# Designing a minibinder against a BspA family surface protein

The target is a BspA family leucine-rich repeat surface protein from Helicobacter sp. MIT 14-3879, possibly a single domain of it. The site lies near the start of this sequence and consists mostly of loops, mixing hydrophobic side chains with charged and polar ones.

Target sequence: MLNGKEIESVNLGEIDTSKITDMSELFADSERECFNGIETWDTSSVENMRRMFAGASCFNQPLDKWNVSNVRDMQGMFYGTESFNQPLDSWDTGKVVTMMGMFAGAKSFNQNLDSWDISNVRYMNDIFKDSPLQDNPPKWWKK

The starting binder has 64 residues and meets the site mainly through helices 1 and 3.

Starting sequence: ELMSPEEAERAFKKVLREILQKPNLSDEEKKEYLEKLKEIMGQEELSPEIIKAAQALIEWVRSQ

Folding the sequences together gives this model.
């Protein structure tokens, strides 16, 4: 039986996010090592995820259950996330306008994104720069 | 002294971001954030969505 005290972490999953529309930069440059519970967030009202995890080097929570169908801005969302490598193929990206730099510097990210709807995306410069997908991009990527 | 609706929404987002950057909240921090959230909630012309989000965050802070 352990007699030591474990390091406390806040359970973020208990925050009711269902009415939040702007999550831009929410964890930008975060030094958190534990993101417990955010995988359960109701993101259905979110329209803006610009740089949400930019520079969050320890971030690696599964996000496949997030409803991103109302998101318009994913610019830099995972910019410089050194550890992130979770499936995102389930995301409905049909309203997204910008993915500029979305995975730039995301050094561990190597997931299949062929299923994404990019029909409304106007900006995707540097989307995979310095990431594994730079050399093996989705079928819809044209540089 | 009242904030504009846009200022109140930015203040709410700032409080949320600050709370999420901390692994734990001290009792003093809880008091400070609760006071900030109540001040934001007292502004006129906030959207119902922001009011509900702030109420939910207040409840979460109190449970910590």
């Amino acid at each position: 039986m352990l007699n030591g005290k474990e390091i406390e972490s806040v359970n973020l999953g208990e925050i009711d996010t269902s009415k939040i529309t702007d999550m831009s930069e929410l964890f930008a440059d975060s030094e958190r090592e534990c993101f417990n519970g955010i995988e359960t967030w109701d993101t259905s009202s979110v329209e803006n995820m610009r740089r949400m995890f930019a520079g969050a080097s320890c971030f690696n929570q599964p996000l496949d259950k997030w409803n991103v169908s109302n998101v318009r801005d994913m610019q830099g969302m995972f910019y410089g996330t050194e550890s992130f490598n979770q499936p995102l193929d389930s995301w409905d990206t049909g309203k997204v306008v910008t993915m500029m730099g979305m995975f730039a510097g995301a050094k561990s990210f190597n997931q299949n994104l062929d299923s994404w709807d990019i029909s409304n995306v106007r900006y995707m410069n540097d989307i995979f720069k310095d990431s594994p997908l730079q050399d093996n991009p989705p079928k819809w990527w044209k540089k | 002294e009242l904030m504009s609706p846009e200022e109140a929404e930015r203040a709410f987002k700032k409080v949320l971001r600050e709370i999420l950057q901390k692994p734990n909240l001290s009792d003093e921090e809880k008091k400070e954030y609760l006071e900030k959230l109540k001040e934001i909630m007292g502004q006129e012309e906030l959207s119902p969505e922001i009011i509900k989000a702030a109420q939910a965050l207040i409840e979460w802070v109190r449970s910590q």

All structures and effects on binding described here come from computation, not experiment. Each round alters the parent sequence, the best design so far, and is compared with it.

## The two contact helices

Round 1 makes Ala56Val in helix 3, where the alanine rests against the target's Asp16. The substitution seems to hurt predicted binding badly, and the variant cannot be placed reliably. A branched side chain may be too bulky for this close approach.

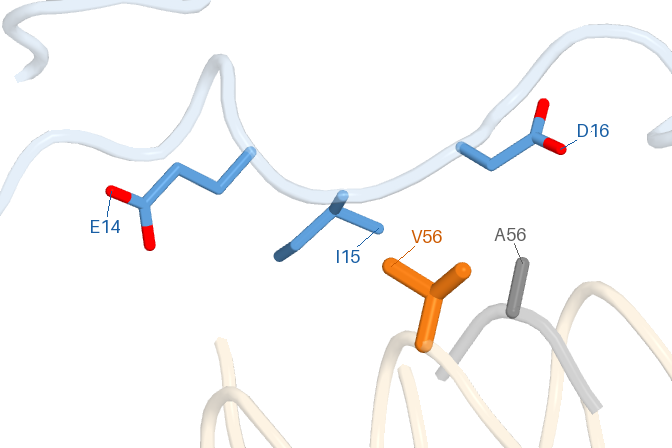
Ala56Val beside target Glu14, Ile15 and Asp16, with the old side chain gray, the new one orange and target residues blue. These views use one predicted model apiece and draw its polar contacts as dashes; the description keeps to bonds found in a majority of the models.

Round 2 makes Leu16Met + Lys22Glu + Glu49Gln + Gln64Arg. Leu16 touches target Leu26, the Lys22 backbone hydrogen-bonds to target Arg32, Glu49 meets target Lys19, and Gln64 grazes target Val10 and Glu14. The variant is predicted to be less able to bind. Its position is uncertain, and no single substitution can be blamed.

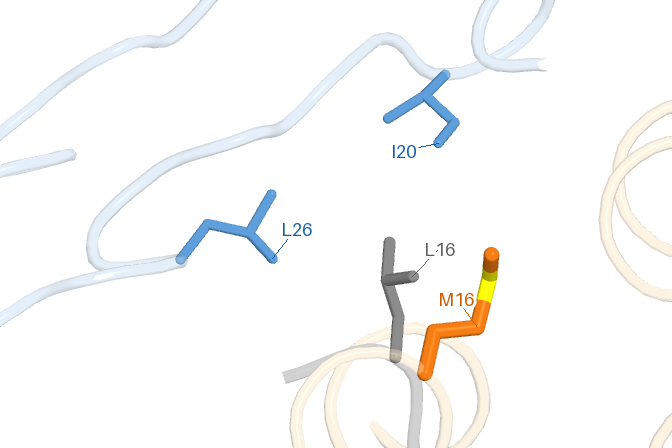
Leu16Met, overlaid on the parent's pose, near target Ile20 and Leu26.

Round 3 makes Lys13Leu + Arg17His + Leu20Ile along helix 1. Lys13 forms a salt bridge with target Asp22 and hydrogen-bonds to target Ser24. Arg17 bonds to the target backbone at Glu25 and Ala28, while Leu20 lies against target Leu26 and Phe27. Predicted engagement fades sharply, with no dependable arrangement. Leucine lacks lysine's polar tip and histidine lacks arginine's reach, so lost hydrogen bonds may contribute.

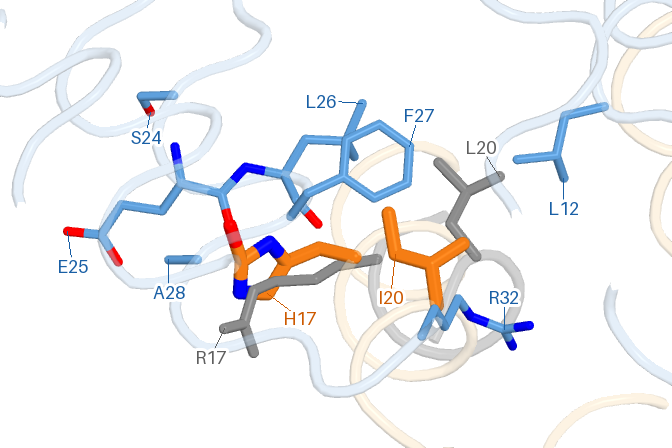
Leu20Ile and Arg17His near target Glu25, Leu26, Phe27 and Ala28.

Round 4 makes Pro23Arg + Glu49Ile + Leu57Val. Pro23 brushes target Val10 and Arg32, Glu49 meets target Lys19, and Leu57 skims target Ile15. Under these substitutions, computed binding is worse and the docking unclear. The new arginine might repel the target's Arg32, though that is untested alone.

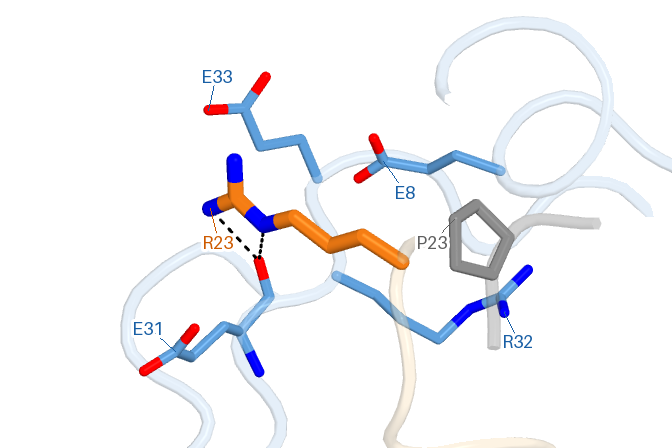
Pro23Arg near target Glu8, Glu31, Arg32 and Glu33.

Round 5 makes Glu9Gln + Gln21Asn + Glu49Gln + Glu59Ala. Gln21 bonds to the target's Leu26 backbone and touches its Ser30, Glu49 meets target Lys19, and the other two have no steady contact. The combination seems to help predicted binding and becomes the parent sequence.

Asn21 keeps the backbone bond and adds a hydrogen bond to target Ser30. Gln49 loosens its contact with target Lys19, which binder Ala53 now touches, and Gln9 grazes target Thr21 and Asp22. The shorter amide at 21 may fit better, or shedding negative charge may suit this acidic site.

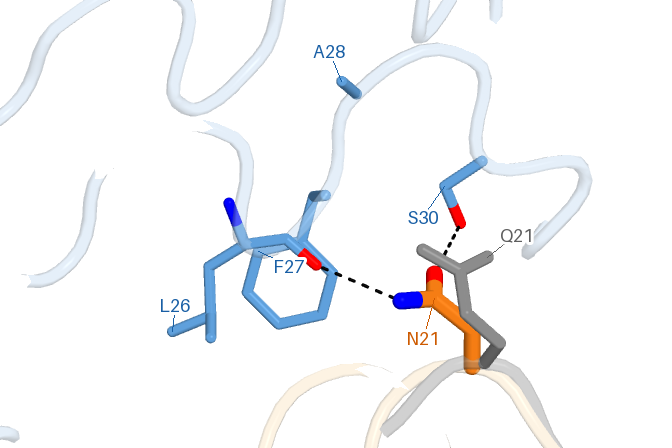
Gln21Asn beside target Leu26, Phe27, Ala28 and Ser30.

## The loop after helix 1 and the aromatic contact

Round 6 makes Phe12Trp + Lys22Tyr + Pro23Leu. Phe12 lightly touches target Ile20, Lys22 grazes target Val10 and Arg32, and Pro23 rests on target Ile7. The variant is expected to be far less able to bind, and no trustworthy complex emerges. Added bulk or the loss of proline's rigidity could be responsible.

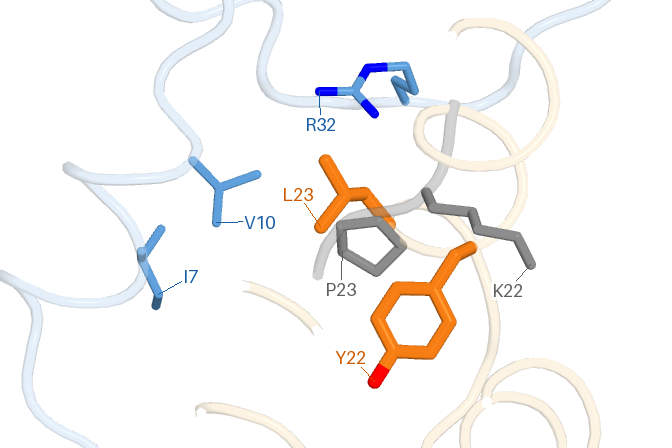
Pro23Leu and Lys22Tyr near target Ile7, Val10 and Arg32.

Round 7 makes Lys13His + Asp27Glu + Trp60Phe. Lys13 pairs with target Asp22 and Ser24, and Asp27 has no steady contact. Trp60 covers target Val10, Asn11, Glu14 and Ile15, bonding to the Asn11 backbone. Predicted engagement intensifies, and all three substitutions are carried forward.

His13 gives up the salt bridge but lies against target Asp22 and still bonds to target Ser24. Phe60 covers much the same patch without the hydrogen bond, and Gln49 settles against target Lys19. Neither lost interaction appears essential, although the contacts do not explain the gain.

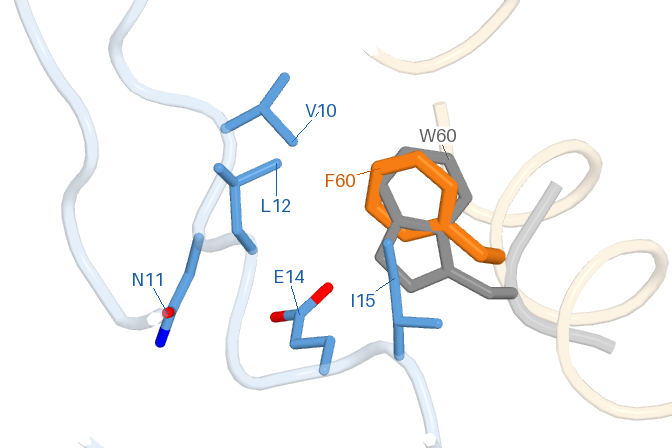
Trp60Phe against target Val10, Asn11, Leu12, Glu14 and Ile15.

## The face of helix 1 and its neighbors

Round 8 makes His13Asn + Arg17Met + Asn24Lys. His13 bonds to target Ser24, Arg17 bonds to the target backbone at Glu25 and Ala28, and Asn24 has no regular partner. Modelled binding is much worse, with the placement in doubt. Methionine cannot donate arginine's hydrogen bonds, which is one plausible cause.

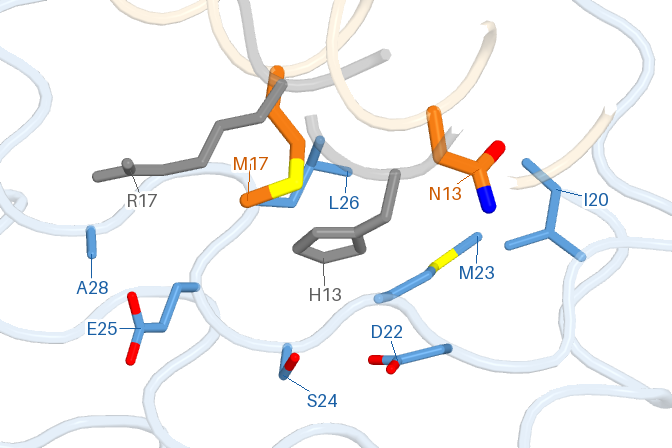
Arg17Met and His13Asn near target Asp22, Ser24, Glu25 and Ala28.

Round 9 makes Leu16Tyr, replacing a side chain nestled against target Ile20 and Leu26. This seems to hurt predicted binding severely and leaves no credible fit. Tyrosine's long ring and hydroxyl probably cannot be accommodated in this hydrophobic space.

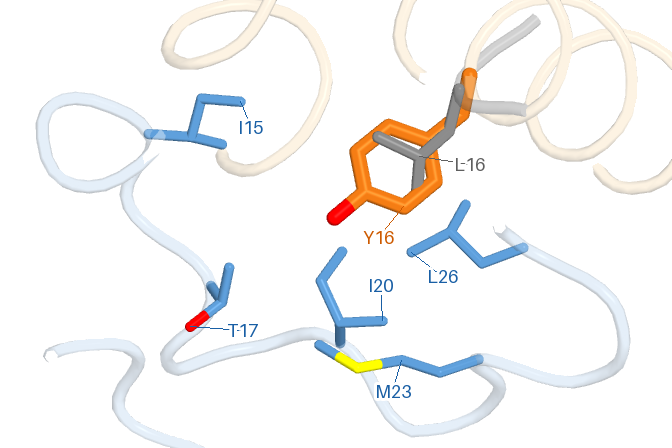
Leu16Tyr among target Ile15, Thr17, Ile20, Met23 and Leu26.

Round 10 makes Arg17Glu + Asn24Tyr + Phe60His. Arg17 bonds to the target backbone, Asn24 lacks a steady contact, and Phe60 covers target Val10, Glu14 and Ile15. The variant is predicted to be much less able to bind, and its orientation is unresolved. Glutamate may be repelled by target Glu25, while histidine offers a more polar ring to a largely hydrophobic patch.

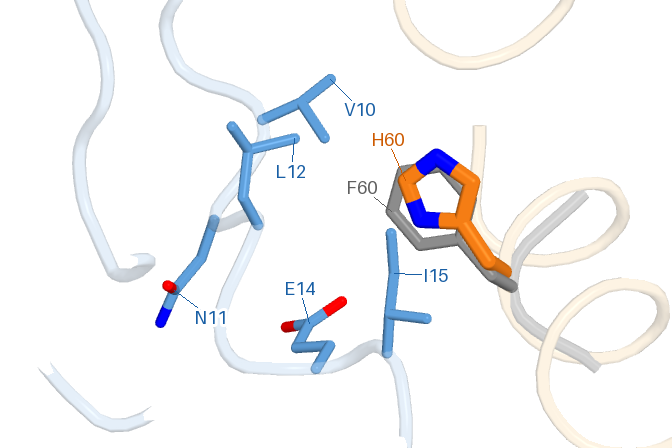
Phe60His, overlaid on the parent's pose, near target Val10, Leu12, Glu14 and Ile15.

Round 11 makes Phe12Leu + His13Gly + Asn21Gln + Gln43Glu. On the target, Phe12 grazes Ile20, His13 bonds to Ser24, and Asn21 bonds to Leu26 and Ser30; Gln43 has no steady partner. Computed engagement falls steeply, without a settled binding mode. The starting design accommodates Gln21, so glycine is a likelier suspect, since it removes a contacting side chain and tends to destabilize helices.

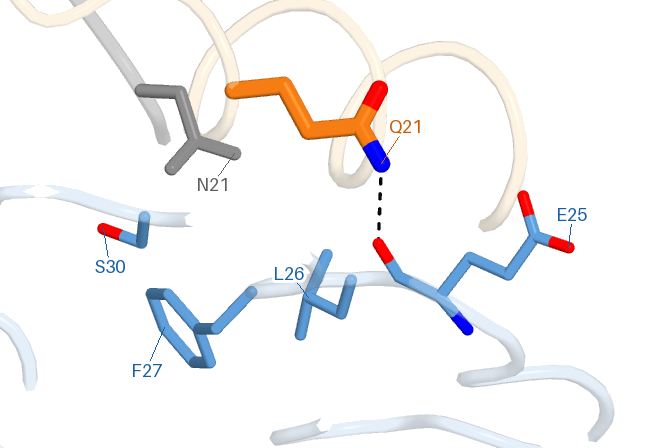
Asn21Gln near target Glu25, Leu26, Phe27 and Ser30.

Round 12 makes Phe12Trp + Asn21Ala + Ala56His + Phe60Leu. The old residues respectively graze target Ile20, bond to its Leu26 and Ser30, touch its Asp16, and cover its Val10 patch. Under this set, predicted binding is far worse and no reliable contacts can be read. Crowding at 56 would agree with round 1, but the amide at 21 and the ring at 60 are also lost.

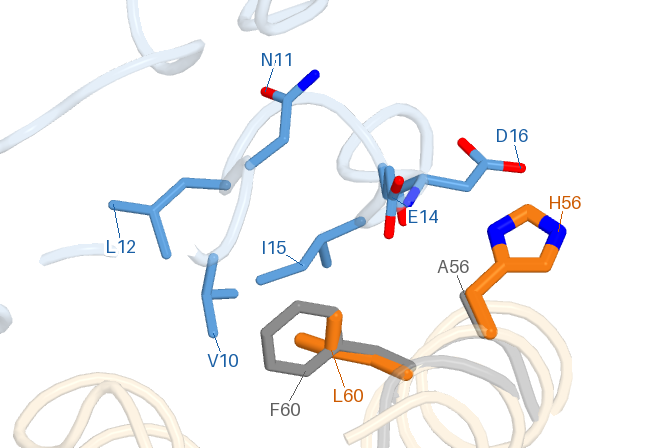
Phe60Leu and Ala56His, overlaid on the parent's pose, near target Val10, Glu14, Ile15 and Asp16.

Round 13 makes Phe12Lys + Leu20Tyr + Phe60Tyr. Phe12 skims target Ile20, Leu20 fits against target Leu26, Phe27 and Trp41, and Phe60 covers the target's Val10 patch. The combination seems very damaging to predicted binding, and the docking is ambiguous. Each substitution adds a polar group near hydrophobic surface, and tyrosine may also overfill the space at 20.

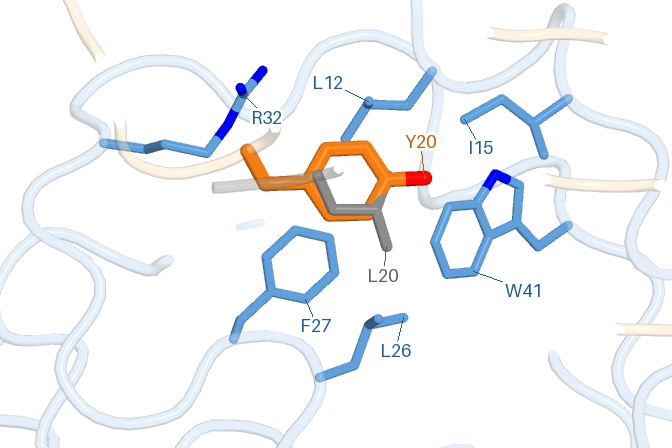
Leu20Tyr among target Leu12, Leu26, Phe27, Arg32 and Trp41.

Round 14 makes Arg17Met + Asn21Asp + Pro23Val + Gln64Asp. Arg17 and Asn21 both bond to the target backbone, while Pro23 touches target Ile7 and Gln64 touches target Val10. The variant is expected to bind far less well and has no convincing placement. Neither methionine nor charged aspartate can donate a side-chain hydrogen bond, so the hold on the target loop may be lost.

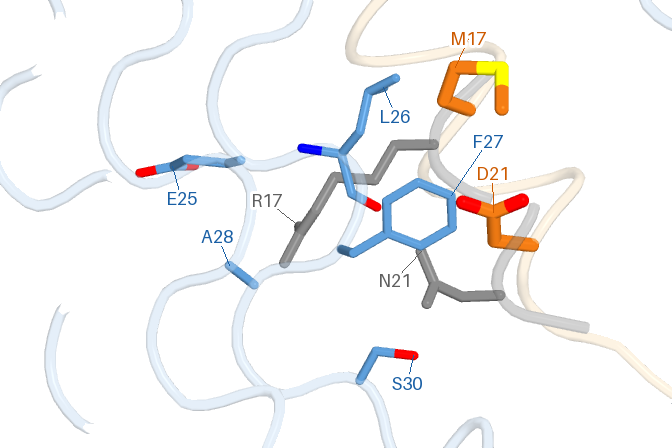
Arg17Met and Asn21Asp, overlaid on the parent's pose, near target Glu25, Leu26, Ala28 and Ser30.

Round 15 makes His13Asp + Pro23Ser + Ala53Val, whose old residues rest on target Asp22, Ile7 and Lys19 respectively. Predicted engagement fades greatly, and the geometry is uncertain. Setting an aspartate against the target's Asp22 may cause repulsion, although the other substitutions could contribute.

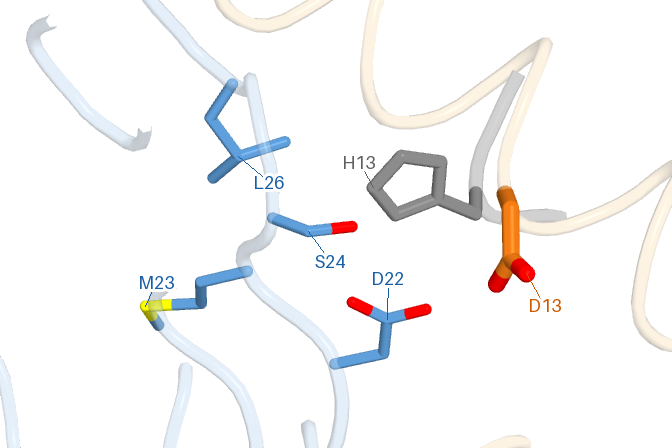
His13Asp, overlaid on the parent's pose, near target Asp22, Met23, Ser24 and Leu26.

## Charged and polar contacts around the site

Round 16 makes Lys52Glu in helix 3, where the lysine lies against the target's Lys19. Under this substitution, computed binding is better, and Glu52 joins the parent sequence. It keeps the contact and adds a salt bridge to target Lys19, while binder Gln64 gains a hydrogen bond to target Glu14. Turning a like-charge pair into an attractive one is the likely explanation.

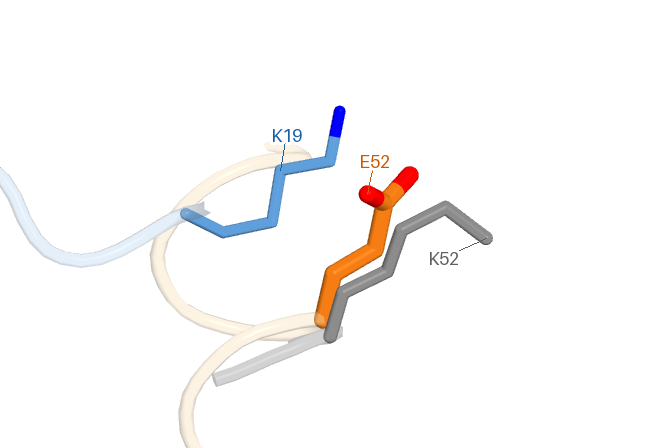
Lys52Glu beside target Lys19.

Round 17 makes Arg17Leu + Leu20Ser + Lys22Gln + Asn24Gln. Arg17 bonds to the target's Glu25 and Ala28 backbone, and Leu20 meets its Leu26, Phe27 and Trp41. Lys22 grazes target Arg32, and Asn24 now bonds to the target's Ile7 backbone. The set seems to hurt predicted binding greatly, leaving no well-defined complex. Losing a hydrogen-bond donor and a hydrophobic anchor together is a plausible cause.

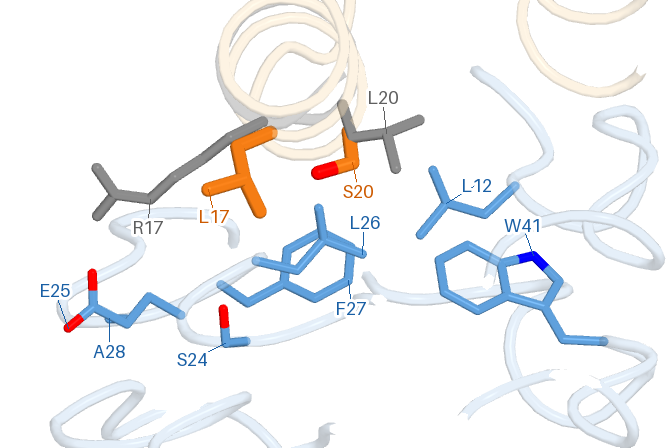
Leu20Ser and Arg17Leu, overlaid on the parent's pose, near target Glu25, Leu26, Phe27 and Trp41.

Round 18 makes Arg17Lys, where arginine touches target Leu26 and bonds to the target backbone at Glu25 and Ala28. The variant is predicted to be about as able to bind, and the parent keeps arginine. Lys17 loses the Ala28 bond but retains the Glu25 bond and rests on both Glu25 and Leu26. A long, positively charged donor appears sufficient.

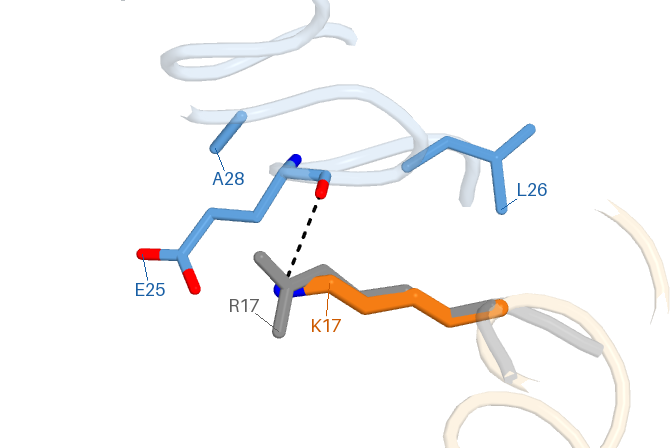
Arg17Lys beside target Glu25, Leu26 and Ala28.

Round 19 makes Glu1Gln + Asn24His + Ala54Ile. Only Asn24 has a steady contact, its bond to the target's Ile7 backbone. Predicted engagement intensifies, and the substitutions are kept. His24 loses that bond and merely brushes target Glu8, while Gln1 and Ile54 have no steady contact. These contacts do not account for the improvement.

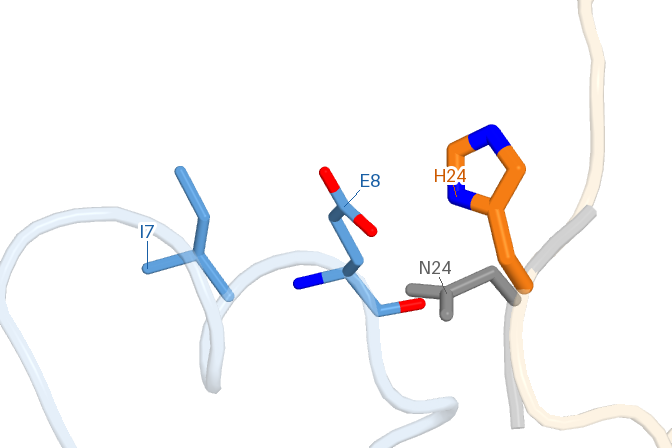
Asn24His near target Ile7 and Glu8.

## The whole interface

The round 19 design is the best overall, combining the substitutions of rounds 5, 7, 16 and 19. It is predicted to bind far better than the starting design, with a confidently modelled interface.

Final sequence: QLMSPEEAQRAFHKVLREILNKPHLSEEEKKEYLEKLKEIMGQEELSPQIIEAIQALIAFVRSQ

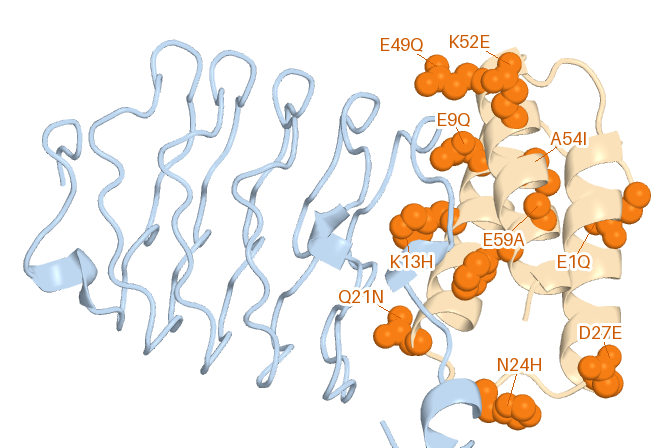
The final complex, with the target pale blue, the binder pale orange and side chains that differ from the start as orange spheres.

On helix 1, the predictions favor leucines at 16 and 20 against the target's hydrophobic surface of Leu12, Ile20, Leu26, Phe27 and Trp41. Around them, they favor hydrogen-bonding side chains: histidine or lysine at 13 for target Ser24, arginine or lysine at 17 for the target's Glu25 backbone, and asparagine at 21 for its Leu26 backbone and Ser30. Every variant replacing the following Pro23 fares worse, though always alongside other changes.

On helix 3, they favor glutamate at 52 opposite target Lys19, a small residue at 56 against target Asp16, and a hydrophobic aromatic ring such as phenylalanine at 60 over target Val10 and Ile15.

The clearest things to avoid, each tested alone, are tyrosine at 16, valine at 56 and lysine at 52. Acidic residues at 13, 17 or 21, nonpolar ones at 17, and polar ones at 20 also look unfavorable, but that evidence comes only from combined substitutions.